The antibody covered a surface of a DUF4031 domain-containing protein made up of a loop bearing histidine, tyrosine and aspartate, strands carrying tryptophans, and a helical stretch rich in arginine.

Target sequence: MAVYIDSEGIRWRNRLWCHLVADSLSELHDFARRLGLKRQWFQDHGAYPHYDVTMTVREKALRLGAVDADRFTIVDRSRVLRRELLAQRAVWAERNLQEEVVP

Starting antibody Fv: VH: QVQLVQSGAEVKKPGSSVKVSCKASGGEFSFSDFHWVRQAPGQGLEWIGRIEPYFGDTNYNQKFKGRATITADKSTSTAYMELSSLRSEDTAVYYCARFFSFGPGFKTYWGQGTLVTVSS VL: QIQLTQSPSSLSASVGDRVTITCSASSFVSLIYWYQQKPGKAPKAWIYYDDELQSGVPSRFSGSGSGTDYTLTISSLQPEDFATYYCHQSEGGLLTFGGGTKVEIK

All structures and binding outcomes here were computed, not measured. Residues are numbered sequentially along each chain, not by an antibody scheme.

The first step was heavy-chain F55D in CDR-H2, where the phenylalanine lay against target Phe72, Val75, Asp76 and Arg79. Predicted engagement of the target waned sharply. The variant could not be placed with confidence, but burying a carboxylate beside hydrophobic residues and another aspartate would plausibly be costly.

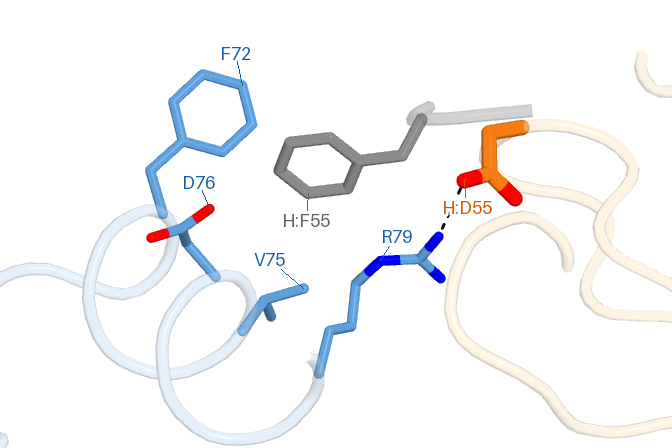
Heavy-chain F55D, with the old side chain in gray, the new one in orange, and target Phe72, Val75, Asp76 and Arg79 in blue. These views use one predicted model apiece and draw its polar contacts as dashes; a bond that most other predictions lack is treated as absent in the text.

Next came heavy-chain F100S in CDR-H3, replacing a ring that only grazed target Arg71. Binding rose in the model, and this became the best design so far. The serine made no lasting contact, but heavy-chain Asp33 moved from target Tyr48 to Ala47, and heavy-chain Glu52 settled against that tyrosine. Shedding a bulky, little-used ring may have let the neighboring loops sit better.

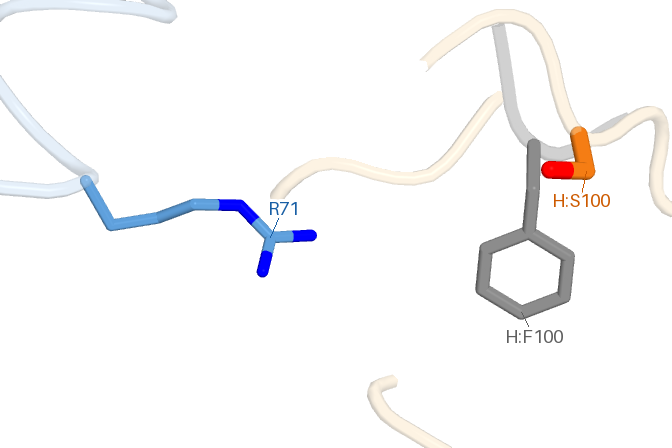
Heavy-chain F100S beside target Arg71.

Heavy-chain R50Q changed a CDR-H2 arginine that sat close to the like charge of target Arg82. Taken on its own, it appeared to disfavor modelled binding strongly. The glutamine hardly reached that target arginine, and hydrogen bonds from heavy-chain Asn59 to target Arg82 and from light-chain Gly93 to target Gly46 disappeared. Despite the apparent repulsion, heavy-chain Arg50 probably helped organize this region.

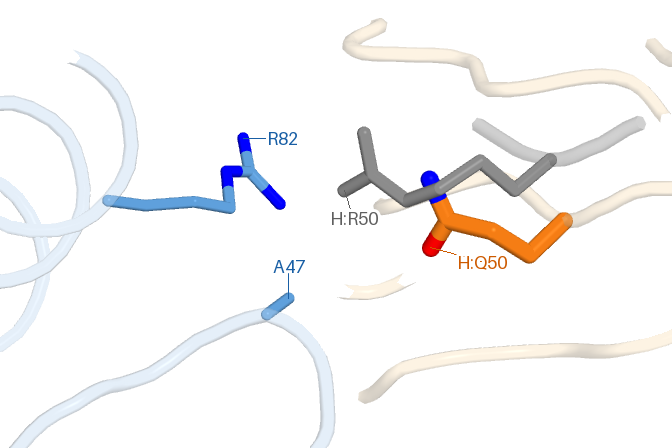
Heavy-chain R50Q with target Ala47 and Arg82.

Light-chain L94P replaced a CDR-L3 leucine resting on target Leu86. After this edit, predicted affinity was lower. The proline kept no stable contact, and light-chain Ser30 and Gly92 lost their hydrogen bonds to target Asp44, suggesting that the edit disturbed the surrounding loops.

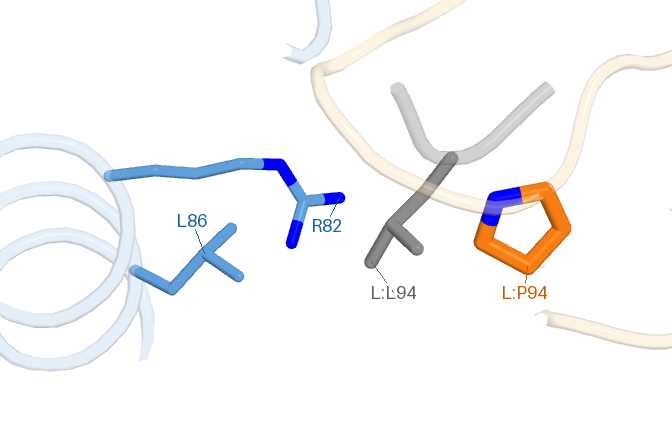
Light-chain L94P with target Arg82 and Leu86.

The following step, heavy-chain S32R, altered a CDR-H1 serine whose backbone hydrogen-bonded to target Tyr48. Computed engagement intensified, and the edit was carried forward. The arginine lay near target Arg71, a pairing of like charges that does not explain the gain. The benefit may have been indirect, since heavy-chain Asp33 returned to target Tyr48 and heavy-chain Phe102 reached target Ser78.

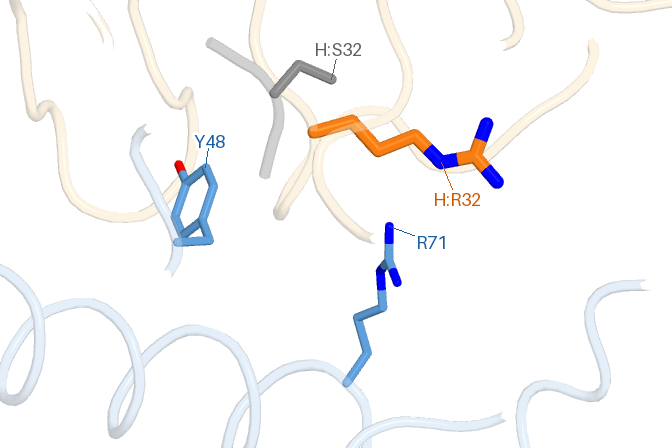
Heavy-chain S32R with target Tyr48 and Arg71.

In that design, light-chain L94I exchanged a leucine that no longer had a lasting contact with the target. When it was tried, modelled binding dropped. The isoleucine made no lasting contact either, while heavy-chain Arg32 gained a salt bridge to target Glu8, so the contacts leave the decline unexplained.

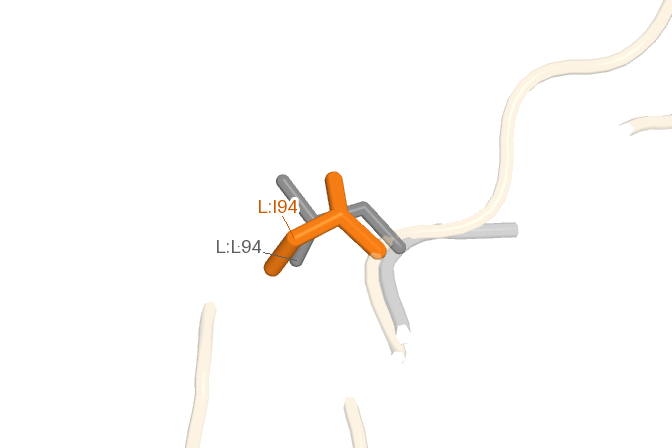
The site of light-chain L94I, with no target residue near enough to be drawn.

One step then combined heavy-chain R32S with light-chain L31K and L94I. Beforehand, heavy-chain Arg32 lay near target Arg71, light-chain Leu31 in CDR-L1 leaned on target His45, and light-chain Leu94 had no regular partner. Taken together, the edits appeared to favor predicted binding, giving a new best design so far that retained heavy-chain F100S.

The pose shifted. Light-chain Lys31 lay along target Gln40, hydrogen-bonded to the backbone of target Phe42 and formed a salt bridge with target Asp44. Heavy-chain Ser32 merely brushed target Tyr48, as light-chain Ile94 did target Arg82 and Leu86. A lysine suits that polar, acidic patch and offers a plausible explanation, but it was never tested alone, so the gain belongs to the combination.

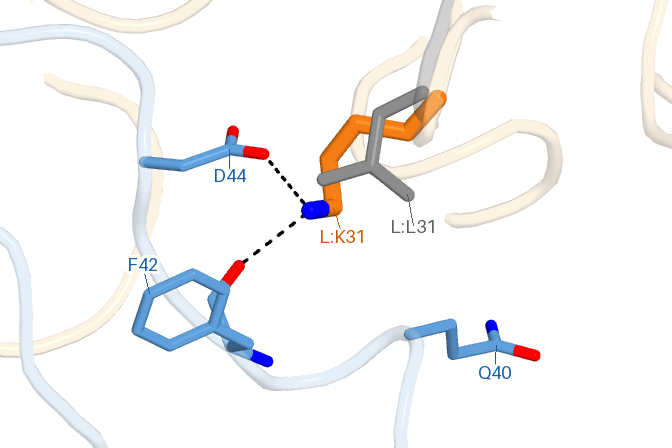
Light-chain L31K with target Gln40, Phe42 and Asp44, the previous binder superimposed on the new pose.

Heavy-chain E28T and G105I came next, along with light-chain E91L. Heavy-chain Glu28 had formed a salt bridge with target Arg71, heavy-chain Gly105 had skimmed target Trp12, Gln43 and His45, and light-chain Glu91 had touched target Leu85 near the like charge of target Asp44. After these edits, expected affinity was much lower. The threonine lost hold of the target, although the isoleucine met target Trp12 and the leucine met target Asp44, Leu85 and Arg89. The added packing may not have repaid the loss of a salt bridge and a flexible glycine.

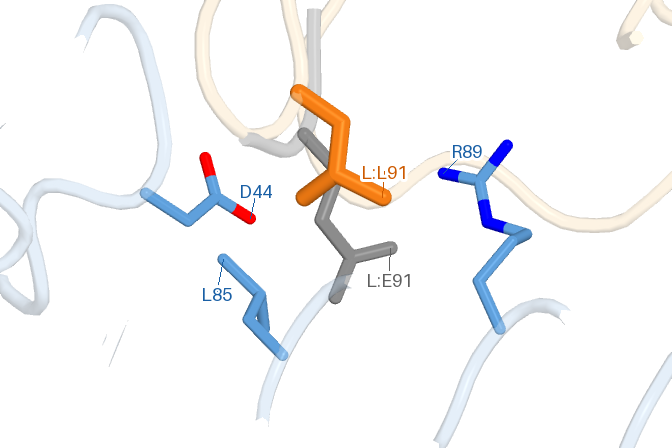
Light-chain E91L with target Asp44, Leu85 and Arg89.

Another step grouped heavy-chain D33E, E52D and P104M. The original aspartate contacted target Gly46 and the Ala47 backbone, the glutamate held target Ala47 and Tyr48, and the CDR-H3 proline nestled among target Ile10, Trp12, Trp17 and Asp52. Predicted engagement fell steeply. Heavy-chain Glu33 and Asp52 preserved the hydrogen bonds, but the latter lost its packing, and the methionine missed target Ile10. Heavy-chain Gly103 also lost its backbone hydrogen bonds to target His19 and Gln43. The proline may have set that backbone's shape, though the edits cannot be separated.

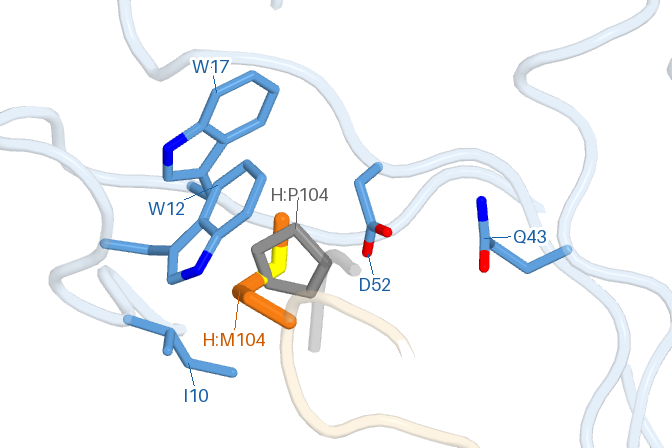
Heavy-chain P104M among target Ile10, Trp12, Trp17, Gln43 and Asp52.

Heavy-chain S100D changed a serine that by now made a backbone hydrogen bond to target His45. Binding held about steady in the model, and the serine stayed. Aspartate made the same bond, while the bond to target His19 passed from heavy-chain Gly103 to Phe102. A contact made through the backbone could presumably accept either small side chain.

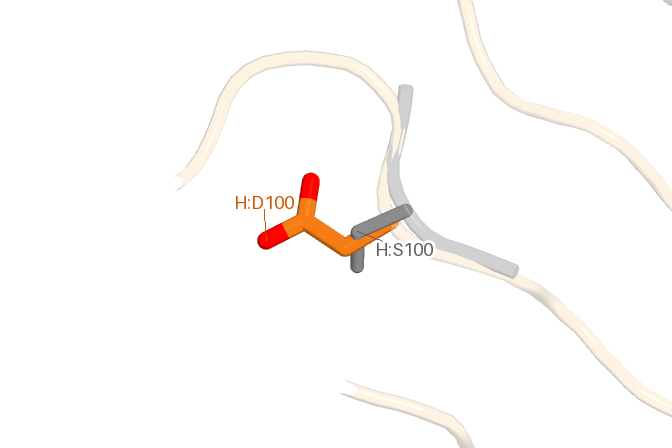
The site of heavy-chain S100D, with no target residue near enough to be drawn.

Heavy-chain D33Y, P104W and K107E were then made together. The aspartate had held target Gly46 and Ala47, the proline had occupied the patch around target Trp12 and Trp17, and the lysine had just reached target Trp12. As a set, they appeared to disfavor computed binding heavily. The tyrosine added a hydrogen bond to target Arg82, and the new tryptophan traded target Ile10 for Arg11. Heavy-chain Gly103 again lost its hydrogen bonds, consistent with a structural role for the proline without proving one.

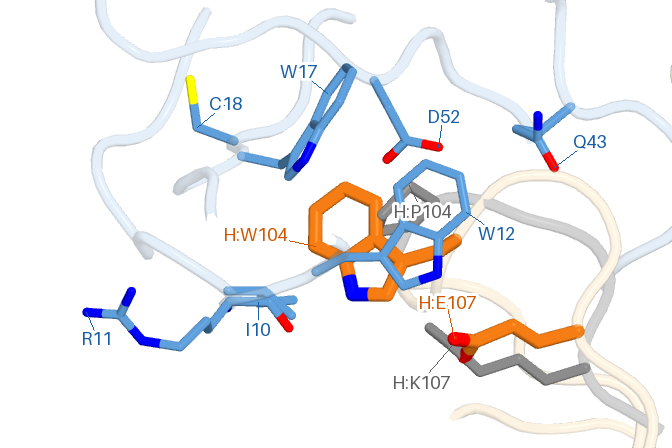
Heavy-chain P104W and K107E, with target residues including Ile10, Arg11, Trp12, Trp17 and Asp52.

The next step joined heavy-chain G105D and K107F to light-chain T96S. The glycine had lightly touched target Trp12, Gln43 and His45, the lysine had grazed target Trp12, and the threonine had no stable contact. Afterward, predicted affinity was far lower. The new aspartate only skimmed target His45 and Gly46, and the other new residues found no partner. The pose moved, and heavy-chain Asp33 lost its grip on target Gly46 and Ala47. Possibly the glycine's place could not accommodate a side chain, but no edit was isolated.

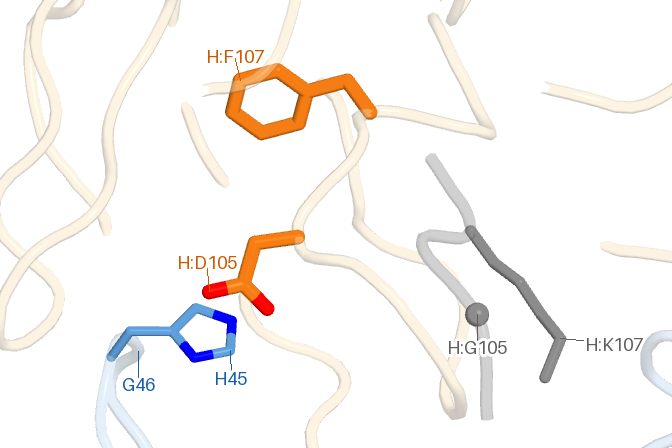
Heavy-chain G105D and K107F with target His45 and Gly46, the previous binder superimposed on the new pose.

Light-chain S27W enlarged a CDR-L1 serine in glancing contact with target Trp92 and Asn96. Modelled engagement persisted essentially unchanged, and the edit was not kept. The new ring lay on target Trp92 and Ala93, perhaps too near the rim of the interface to add much.

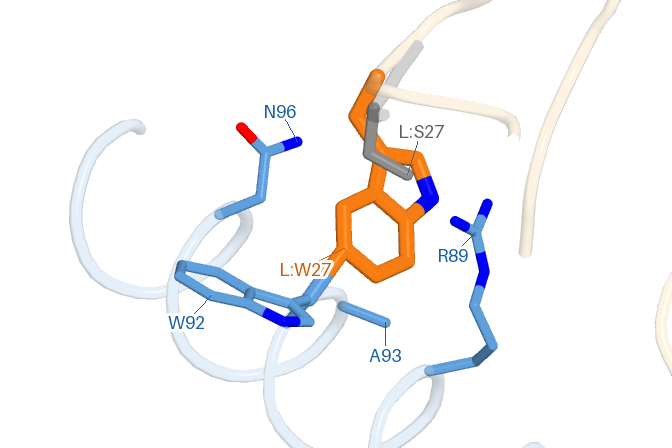
Light-chain S27W with target Arg89, Trp92, Ala93 and Asn96.

Heavy-chain F55Y added a hydroxyl to the ring that now rested on target Tyr48, Val75 and Arg79. When it was tried, computed binding stayed about level, and phenylalanine remained. The tyrosine still covered target Val75 and Arg79. Set beside the aspartate result, this suggested that the ring was what mattered here.

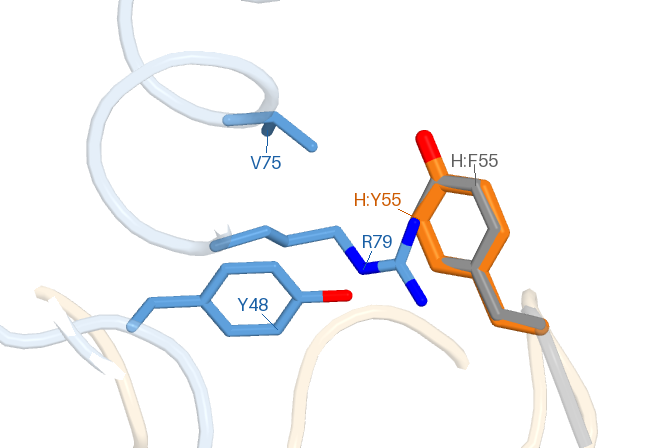
Heavy-chain F55Y with target Tyr48, Val75 and Arg79.

Light-chain Y48W replaced a framework tyrosine that scarcely reached target Trp12 and Arg13. Taken on its own, it appeared neutral for predicted binding and was not adopted. The new ring pressed against target Trp12, and light-chain Glu52 gained a salt bridge to target Arg13. Losses elsewhere, including the hydrogen bond from heavy-chain Ser100 to target His45, may have offset these gains.

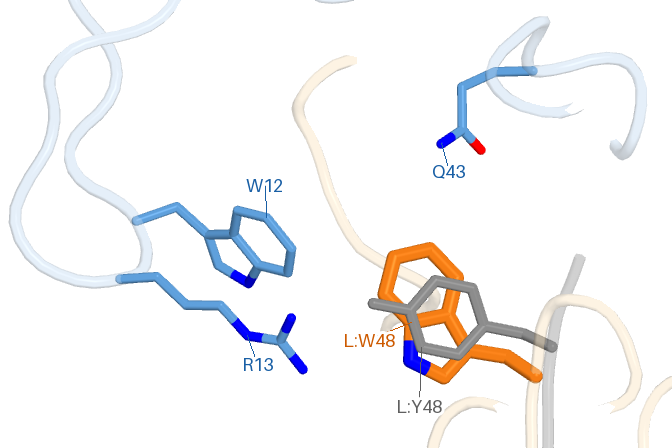
Light-chain Y48W with target Trp12, Arg13 and Gln43.

The best design overall carried heavy-chain F100S and light-chain L31K and L94I, with heavy-chain position 32 back to serine. It was predicted to bind far better than the start, through a confidently modelled interface.

Final antibody Fv: VH: QVQLVQSGAEVKKPGSSVKVSCKASGGEFSFSDFHWVRQAPGQGLEWIGRIEPYFGDTNYNQKFKGRATITADKSTSTAYMELSSLRSEDTAVYYCARFSSFGPGFKTYWGQGTLVTVSS VL: QIQLTQSPSSLSASVGDRVTITCSASSFVSKIYWYQQKPGKAPKAWIYYDDELQSGVPSRFSGSGSGTDYTLTISSLQPEDFATYYCHQSEGGILTFGGGTKVEIK

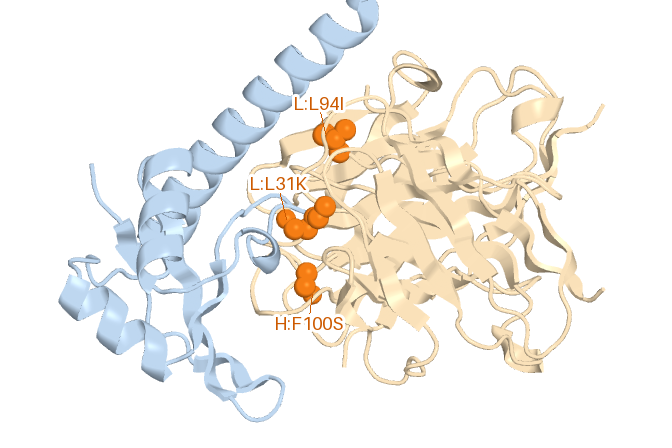
The final complex, with the target in pale blue, the binder in pale orange, and side chains that differ from the start as orange spheres.

The predictions favored a binder anchored by CDR-H3, with an aromatic heavy-chain Phe102 against target His19, Tyr48, Arg71, Ile74 and Val75, heavy-chain Gly103 offering backbone hydrogen bonds, and a compact heavy-chain Pro104 on the target's tryptophans. They preferred a small residue at heavy-chain position 100 and an aromatic ring at heavy-chain position 55. Around this core, the favored design matched charges: heavy-chain Glu28 and Asp57 met target Arg71 and Arg79, and light-chain Lys31 met target Asp44. Heavy-chain Asp33 and Glu52 supplied hydrogen bonds to the target loop at Ala47 and Tyr48.

The predictions went against aspartate at heavy-chain position 55, glutamine in place of heavy-chain Arg50, and proline at light-chain position 94, where even isoleucine succeeded only in combination. They also disfavored every combination that enlarged heavy-chain Pro104 or Gly105, and larger rings at light-chain positions 27 and 48 brought no predicted gain.